Interviewer: The target is a DUF3024 domain-containing protein from Desulfuromonadia: MELSEFEVKRIEKLFGDFCDKRVPGHWRDKIRVEFRVRGDSVELFESRPLHNDPDSWISTRIARFKKSARNGLWNLYCAGRDAQWQRYAASTPQRDIEALLRIVEQDTIGAFWG

The starting binder is an antibody Fv: VH: QVQLQESGPGLVKPSETLSLTCTVSGGSISSSLQNWGWIRQPPGKGLEWIGSIFYSGSPDYNPSLKSRVTISVDTSKNQFSLKMNSMTAADTAVYYCARGGPLPGGGGSEGGLYPFAYWGQGTLVTVSS VL: QSALTQPPSVSGAPGQRVAISCTGSSANSDLGNPVHWYQQLPRTAPKLLIYGDDNRPSGVPDRFSGSQSGTSASLVITGLQPEDEADYFCQSWDDSLSAEVFGTGTKVTVL

Backbone model:
């Protein structure tokens, strides 16, 4: 089930503000935090320029937030080995995606930011 | 808990190259938003930032040292390194490695506040004939 | 280290308040970026004390506080204790130098 236009607009504001605030201004030509909305999911990733080609950027997965079509609750995933999503067992499904974003922000066990 | 440990020679002859390594344990050098730095302190003097690097190999250097400094990362060994050419007696100092990045618990992380919260114990490097 | 000036020393009796300033040392110096503070006890590595103006990491007593306004930042120690006798350094990114800059350092003496 795709996210509504209202939900996408809220997510873009919420995650846009989050990503803008995560990186000091003087780091922005070397590292960024970005998000993408993909169907029923939102993904956070870190982007860095290639050393030999600063116009080319590569990305590393940080977190995925997936809304269940069954019950409308959001589930949180972290990046596992081989860049595969793994369910983040220390969280419970949430009605509000922002509650999961705060868990990623706090990262009490180092699963997202190390 | 993340820990940092400097290693390398304690004595370097003038004009030679200093090579130091920082070994990271209790965490990954490839973790997101981590900025790995070298800072030095001449005996009895203040702190001087030498440079910092993200694990992707994008360094920043102190402009006054840039011509003779190289910082690099070896992700397979969970280490980052400092090379400093053309050492002189003025380069005698305690050399620290440090990590800047998100603090545990997230408090105050709004605004991208990533001070150097983790430091190695430091290693004295003496430049002497 | 040209950008951030601190007084070389300050002193106070136990229980008193001391303040340490951190100011741009040239006309081109700028505290437009957050200021962090470090405590260094004798023969030890620096320890993060205050970050981003007034944030205190876990384990740092609440008698330590910071502020930042314009081209100046300040570290305040209230209820001064003998164990607070140490060197204190401010630090900030300097946009004009494209470099991290540490302050000149302040020795706090407890009388």
């Amino acid at each position: 089930m795709e996210l509504s236009e209202f939900e996408v607009k809220r997510i873009e504001k919420l995650f846009g503000d989050f990503c803008d605030k995560r990186v000091p201004g003087h780091w922005r030509d070397k590292i960024r935090v970005e998000f993408r909305v993909r169907g029923d999911s939102v993904e956070l990733f870190e982007s860095r320029p290639l050393h030999n080609d600063p116009d080319s950027w590569i990305s590393t997965r940080i977190a995925r937030f997936k809304k269940s079509a069954r019950n409308g609750l959001w589930n949180l995933y972290c990046a596992g080995r081989d860049a595969q999503w793994q369910r983040y067992a220390a969280s419970t499904p949430q009605r509000d995606i922002e509650a999961l974003l705060r868990i990623v922000e706090q990262d009490t066990i180092g699963a997202f930011w190390g | 808990q993340v820990q940092l440990q400097e290693s390398g020679p304690g004595l370097v002859k003038p004009s030679e190259t200093l090579s130091l390594t920082c070994t990271v344990s209790g965490g990954s050098i490839s973790s997101s938003l981590q900025n790995w730095g070298w800072i030095r302190q001449p005996p009895g003097k203040g702190l001087e930032w030498i440079g910092s690097i993200f694990y992707s190999g994008s360094p920043d250097y102190n402009p006054s040292l840039k011509s003779r400094v190289t910082i690099s990362v070896d992700t397979s060994k969970n280490q980052f390194s400092l090379k400093m050419n053309s050492m002189t007696a003025a380069d005698t100092a305690v050399y620290y490695c440090a990590r800047g990045g998100p603090l545990p618990g997230g408090g105050g992380s709004e605004g991208g506040l990533y001070p150097f919260a983790y430091w190695g114990q430091g290693t004295l490097v003496t430049v002497s004939s | 280290q040209s950008a951030l000036t601190q007084p070389p020393s300050v002193s106070g009796a136990p229980g008193q308040r001391v303040a340490i300033s951190c100011t741009g040392s040239s006309a081109n110096s700028d505290l437009g970026n957050p200021v962090h503070w470090y405590q260094q006890l004798p023969r030890t590595a620096p320890k993060l004390l205050i970050y981003g103006d007034d944030n205190r990491p876990s384990g740092v007593p609440d008698r330590f506080s910071g502020s930042q306004s314009g081209t100046s930042a300040s570290l305040v120690i209230t209820g001064l204790q003998p164990e607070d006798e140490a060197d204190y350094f401010c630090q900030s990114w300097d946009d004009s130098l494209s470099a991290e800059v540490f302050g000149t350092g302040t020795k706090v003496t407890v009388l």

How does it sit?

Designer: All structures and effects here come from comparing predictions, not from measurement. HC and LC mark the binder's heavy and light chains, each numbered sequentially.

HC Leu33 rests against target Ile31, Val33 and Trp113. HC Asn35, Phe54 and Tyr114 gather around target Trp27, and HC Asp60 forms a salt bridge with target Lys30. LC Trp93 meets target His26.

Interviewer: Does HC Pro102Leu bind more tightly?

Designer: No, predicted binding is essentially unchanged. This CDR-H3 proline touches target Trp113, and leucine reaches target Arg22 as well. Hydrogen bonds from HC Gln34, Gly105 and Ser109 disappear, perhaps offsetting the added packing. The start remains our baseline, the best design so far.

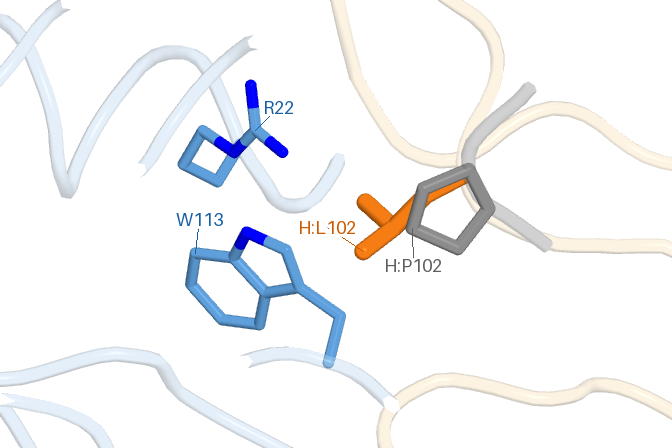
HC Pro102Leu near target Arg22 and Trp113, with the old side chain gray, the new one orange and target residues blue. These views use one predicted model apiece and draw its polar contacts as dashes; some don't hold up in repeat predictions, and the text doesn't count them.

Interviewer: Does HC Leu33Pro raise, lower or preserve binding?

Designer: It lowers predicted binding sharply. In CDR-H1, leucine covers a hydrophobic patch while its backbone hydrogen-bonds to target Glu46. The proline candidate cannot be placed reliably. Its ring probably sacrifices that reach and constrains the backbone.

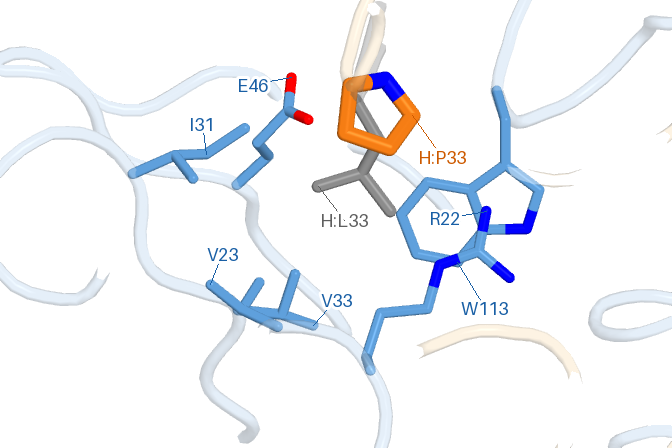
HC Leu33Pro with target Ile31, Val33, Glu46 and Trp113.

Interviewer: Does HC Tyr114Asp gain or lose affinity?

Designer: It loses a great deal of predicted affinity. This CDR-H3 tyrosine lies against target Arg22, Pro24 and Trp27 and hydrogen-bonds to that arginine's backbone. Aspartate gives no dependable pose; a short, charged side chain likely suits those rings poorly.

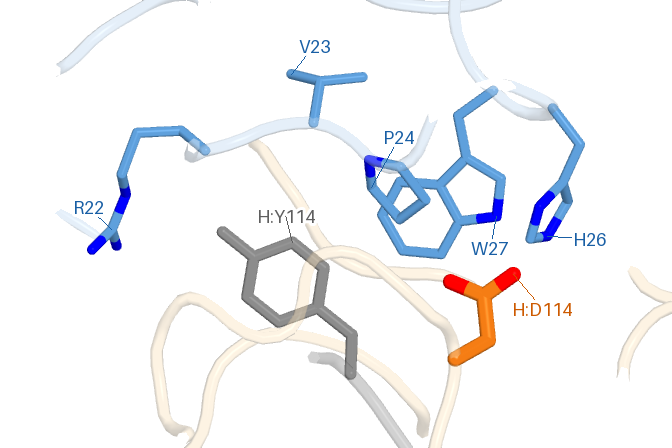
HC Tyr114Asp laid onto the earlier design's pose, with target Arg22, Pro24 and Trp27.

Interviewer: Is binding tighter with HC Asn35Thr?

Designer: No, it is computed to be about the same, so asparagine stays. Both small polar residues touch target Trp27 from CDR-H1. Hydrogen bonds from HC Leu33, Ser109 and Gly111 drop out at little apparent cost.

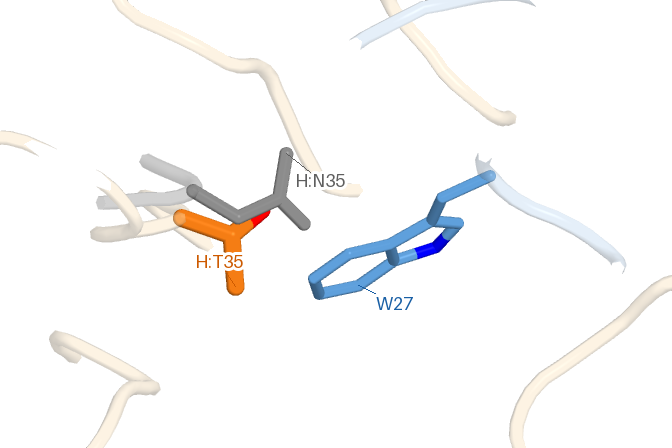
HC Asn35Thr beside target Trp27.

Interviewer: What does HC Arg99Asn do to binding?

Designer: It greatly lowers modelled binding. The CDR-H3 arginine only grazes target Gly114, yet asparagine leaves the complex uncertain. So faint a contact doesn't explain the loss, though charge or loop support might matter.

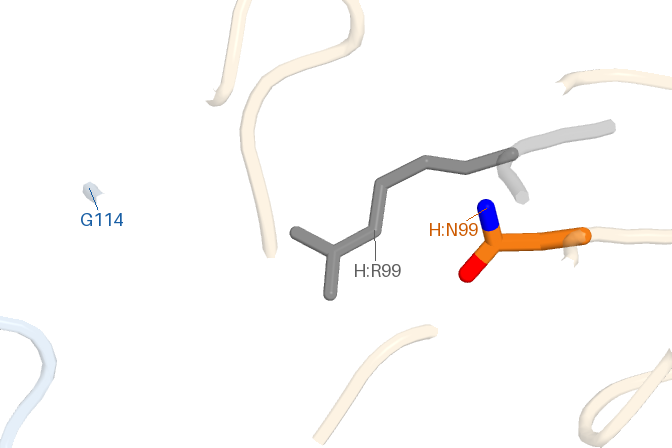
HC Arg99Asn with target Gly114.

Interviewer: Does HC Gln34Arg gain or lose affinity against the baseline?

Designer: It gains substantially in predicted affinity and becomes the baseline. Glutamine hydrogen-bonds to the backbone of target Trp113, whereas arginine bonds to that of target Gly114. That glycine ends the sequence shown, so positive charge may suit its terminal carboxylate.

The rest of CDR-H1 adjusts: HC Ser31 meets target Gly114, HC Ser32 pairs backbones with target Trp113, and HC Leu33 reaches target Trp27. Together these seem to outweigh losing the backbone bonds of HC Leu33 and Gly105 and the packing of HC Pro102.

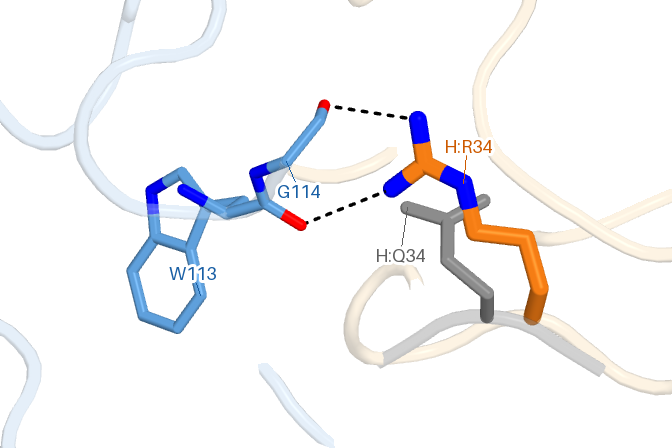
HC Gln34Arg beside target Trp113 and Gly114.

Interviewer: On that baseline, does HC Tyr114Met bind more tightly?

Designer: No, predicted binding is weaker, so tyrosine stays. Methionine keeps contact with target Pro24 but loses Trp27 and the bond to the Arg22 backbone. The new contacts of HC Ser31, Ser32 and Leu33 also vanish. Some earlier backbone bonds return and HC Asp60 meets target Trp27, apparently without making up the difference.

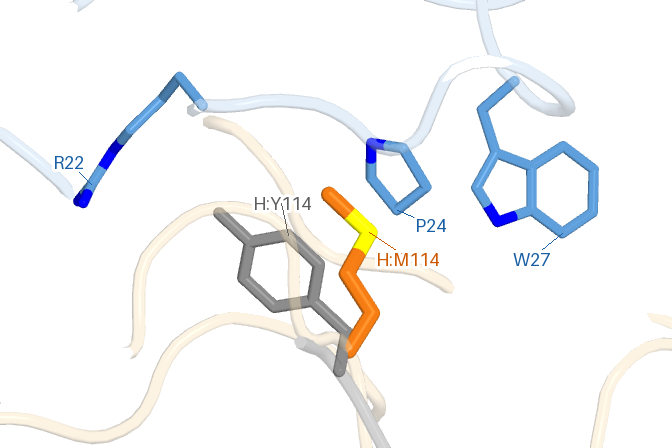
HC Tyr114Met with target Arg22, Pro24 and Trp27.

Interviewer: Does HC Arg34Asp raise, lower or preserve binding?

Designer: It lowers computed binding steeply. Arginine bonds to the backbone of target Gly114, while aspartate yields no trustworthy arrangement. Shorter than glutamine or arginine, and negative, it may both fall short of the target's terminus and be repelled by it.

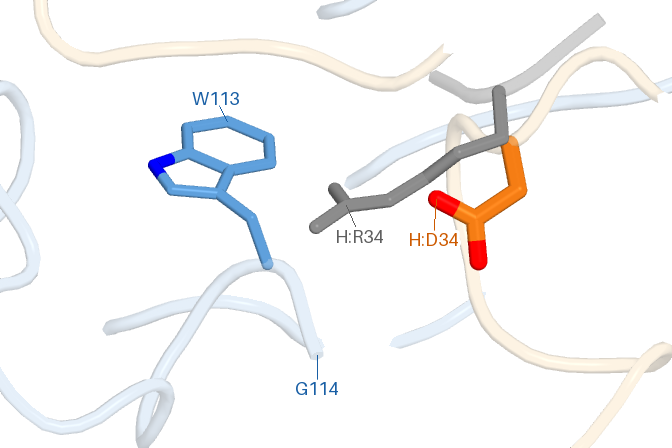
HC Arg34Asp with target Trp113 and Gly114.

Interviewer: Is affinity gained or lost with LC Glu100Asp?

Designer: Much is lost in the prediction. This CDR-L3 glutamate just brushes target His26, and aspartate keeps the charge while being one carbon shorter. Even so, the candidate has no reliable placement, and the contacts don't say why.

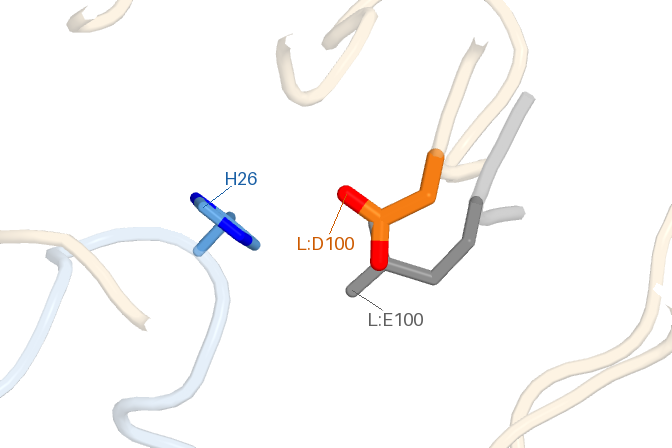
LC Glu100Asp with target His26.

Interviewer: Does LC Trp93His tighten binding?

Designer: No, binding is predicted to be far weaker. Either CDR-L3 ring lies against target His26, so the contact itself survives. Tryptophan's broader, more hydrophobic face may provide packing that histidine cannot.

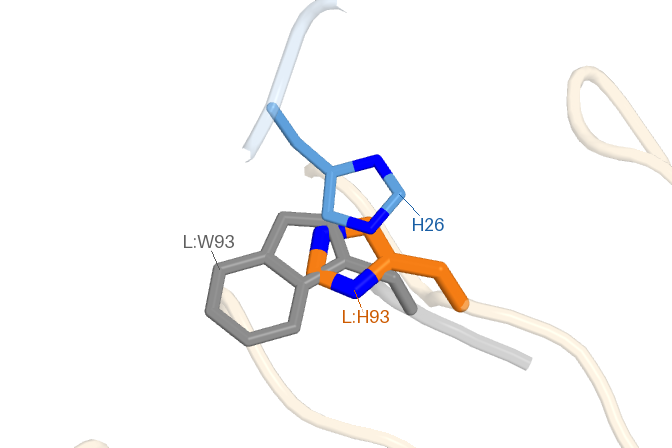
LC Trp93His beside target His26.

Interviewer: How does HC Gly105Val affect binding?

Designer: It lowers expected binding severely. This glycine has no consistent target contact in the baseline, yet with valine the pose becomes uncertain. Possibly CDR-H3 needs a backbone shape that a branched residue resists.

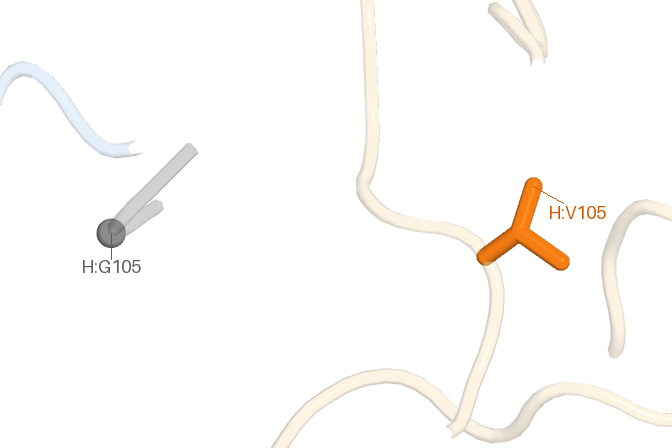
HC Gly105Val laid onto the earlier design's pose, with no target residue close enough to draw.

Interviewer: Does HC Pro59Ala gain or lose affinity?

Designer: It gains predicted affinity and joins HC Gln34Arg in the baseline. The CDR-H2 proline's backbone hydrogen-bonds to target Lys30, whereas alanine scarcely reaches that lysine. The contacts don't account for the gain; removing the ring may let the loop settle more comfortably.

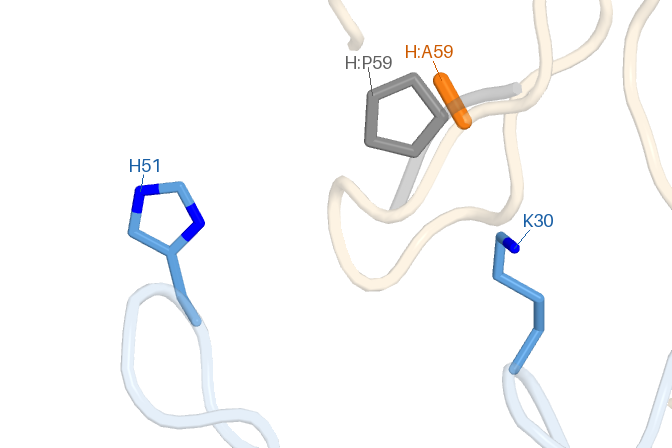
HC Pro59Ala with target Lys30 and His51.

Interviewer: With that alanine present, does HC Tyr114Met bind more tightly?

Designer: No, modelled binding is essentially unchanged, and tyrosine stays. Methionine again lacks the bond to target Arg22, but now touches both target Pro24 and Trp27. HC Leu33 and Gly105 regain backbone bonds, while HC Arg34, Tyr55 and Glu110 give up some contacts. Keeping target Trp27 may be why the same mutation is tolerated here.

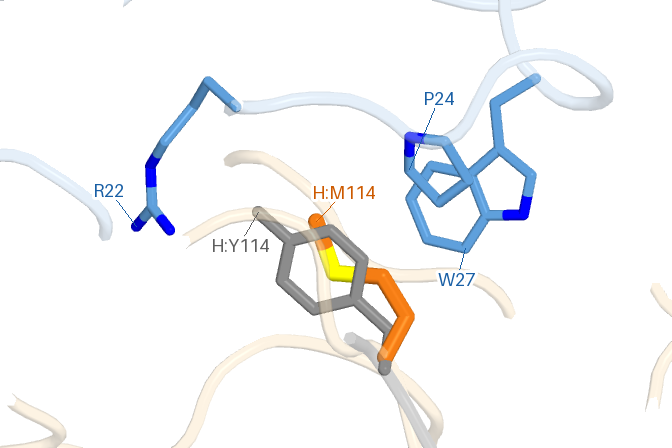
HC Tyr114Met near target Arg22, Pro24 and Trp27.

Interviewer: Does HC Ser109Asp raise, lower or preserve binding?

Designer: It lowers predicted binding. The CDR-H3 serine hydrogen-bonds to target Arg22. Aspartate might seem a natural partner for arginine, but it sits against target Glu105 instead. Repulsion and the missing bond probably outweigh the renewed packing of HC Tyr114 against target Arg22.

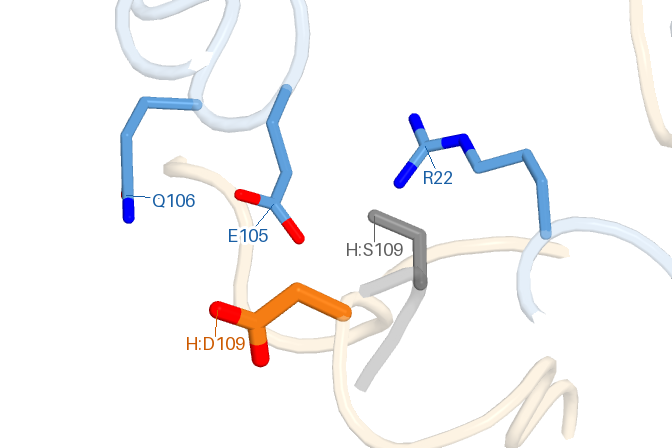
HC Ser109Asp with target Arg22, Glu105 and Gln106.

Interviewer: Which design comes out best overall?

Designer: The one carrying HC Gln34Arg and HC Pro59Ala. It is predicted to bind far better than the start, with moderate confidence in its interface.

Its sequence is: VH: QVQLQESGPGLVKPSETLSLTCTVSGGSISSSLRNWGWIRQPPGKGLEWIGSIFYSGSADYNPSLKSRVTISVDTSKNQFSLKMNSMTAADTAVYYCARGGPLPGGGGSEGGLYPFAYWGQGTLVTVSS VL: QSALTQPPSVSGAPGQRVAISCTGSSANSDLGNPVHWYQQLPRTAPKLLIYGDDNRPSGVPDRFSGSQSGTSASLVITGLQPEDEADYFCQSWDDSLSAEVFGTGTKVTVL

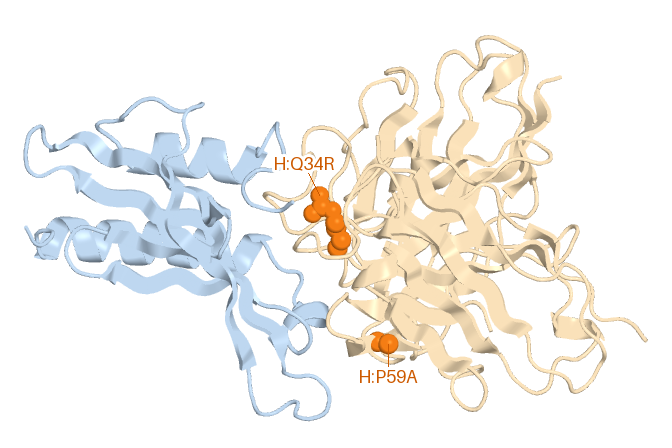
The whole final complex, with the target pale blue, the binder pale orange, and HC Arg34 and Ala59 as orange spheres.

Interviewer: What does this target want from a binder?

Designer: The predictions favor a long, positive side chain at HC 34, reaching the backbone of target Trp113 and Gly114. They also favor substantial hydrophobic side chains: leucine at HC 33, tryptophan at LC 93, and tyrosine at HC 114 across target Pro24 and Trp27, where methionine suffices in only one background. HC Phe54 against target Trp27 and the salt bridge from HC Asp60 to target Lys30 persist, though neither position is tested.

Alanine is preferred to proline at HC 59, and neutral serine to aspartate at HC 109. The predictions argue against proline at HC 33 and aspartate at HC 34 or 114. They also favor keeping HC Arg99, HC Gly105 and LC Glu100: a residue that hardly meets the target is not necessarily free to change.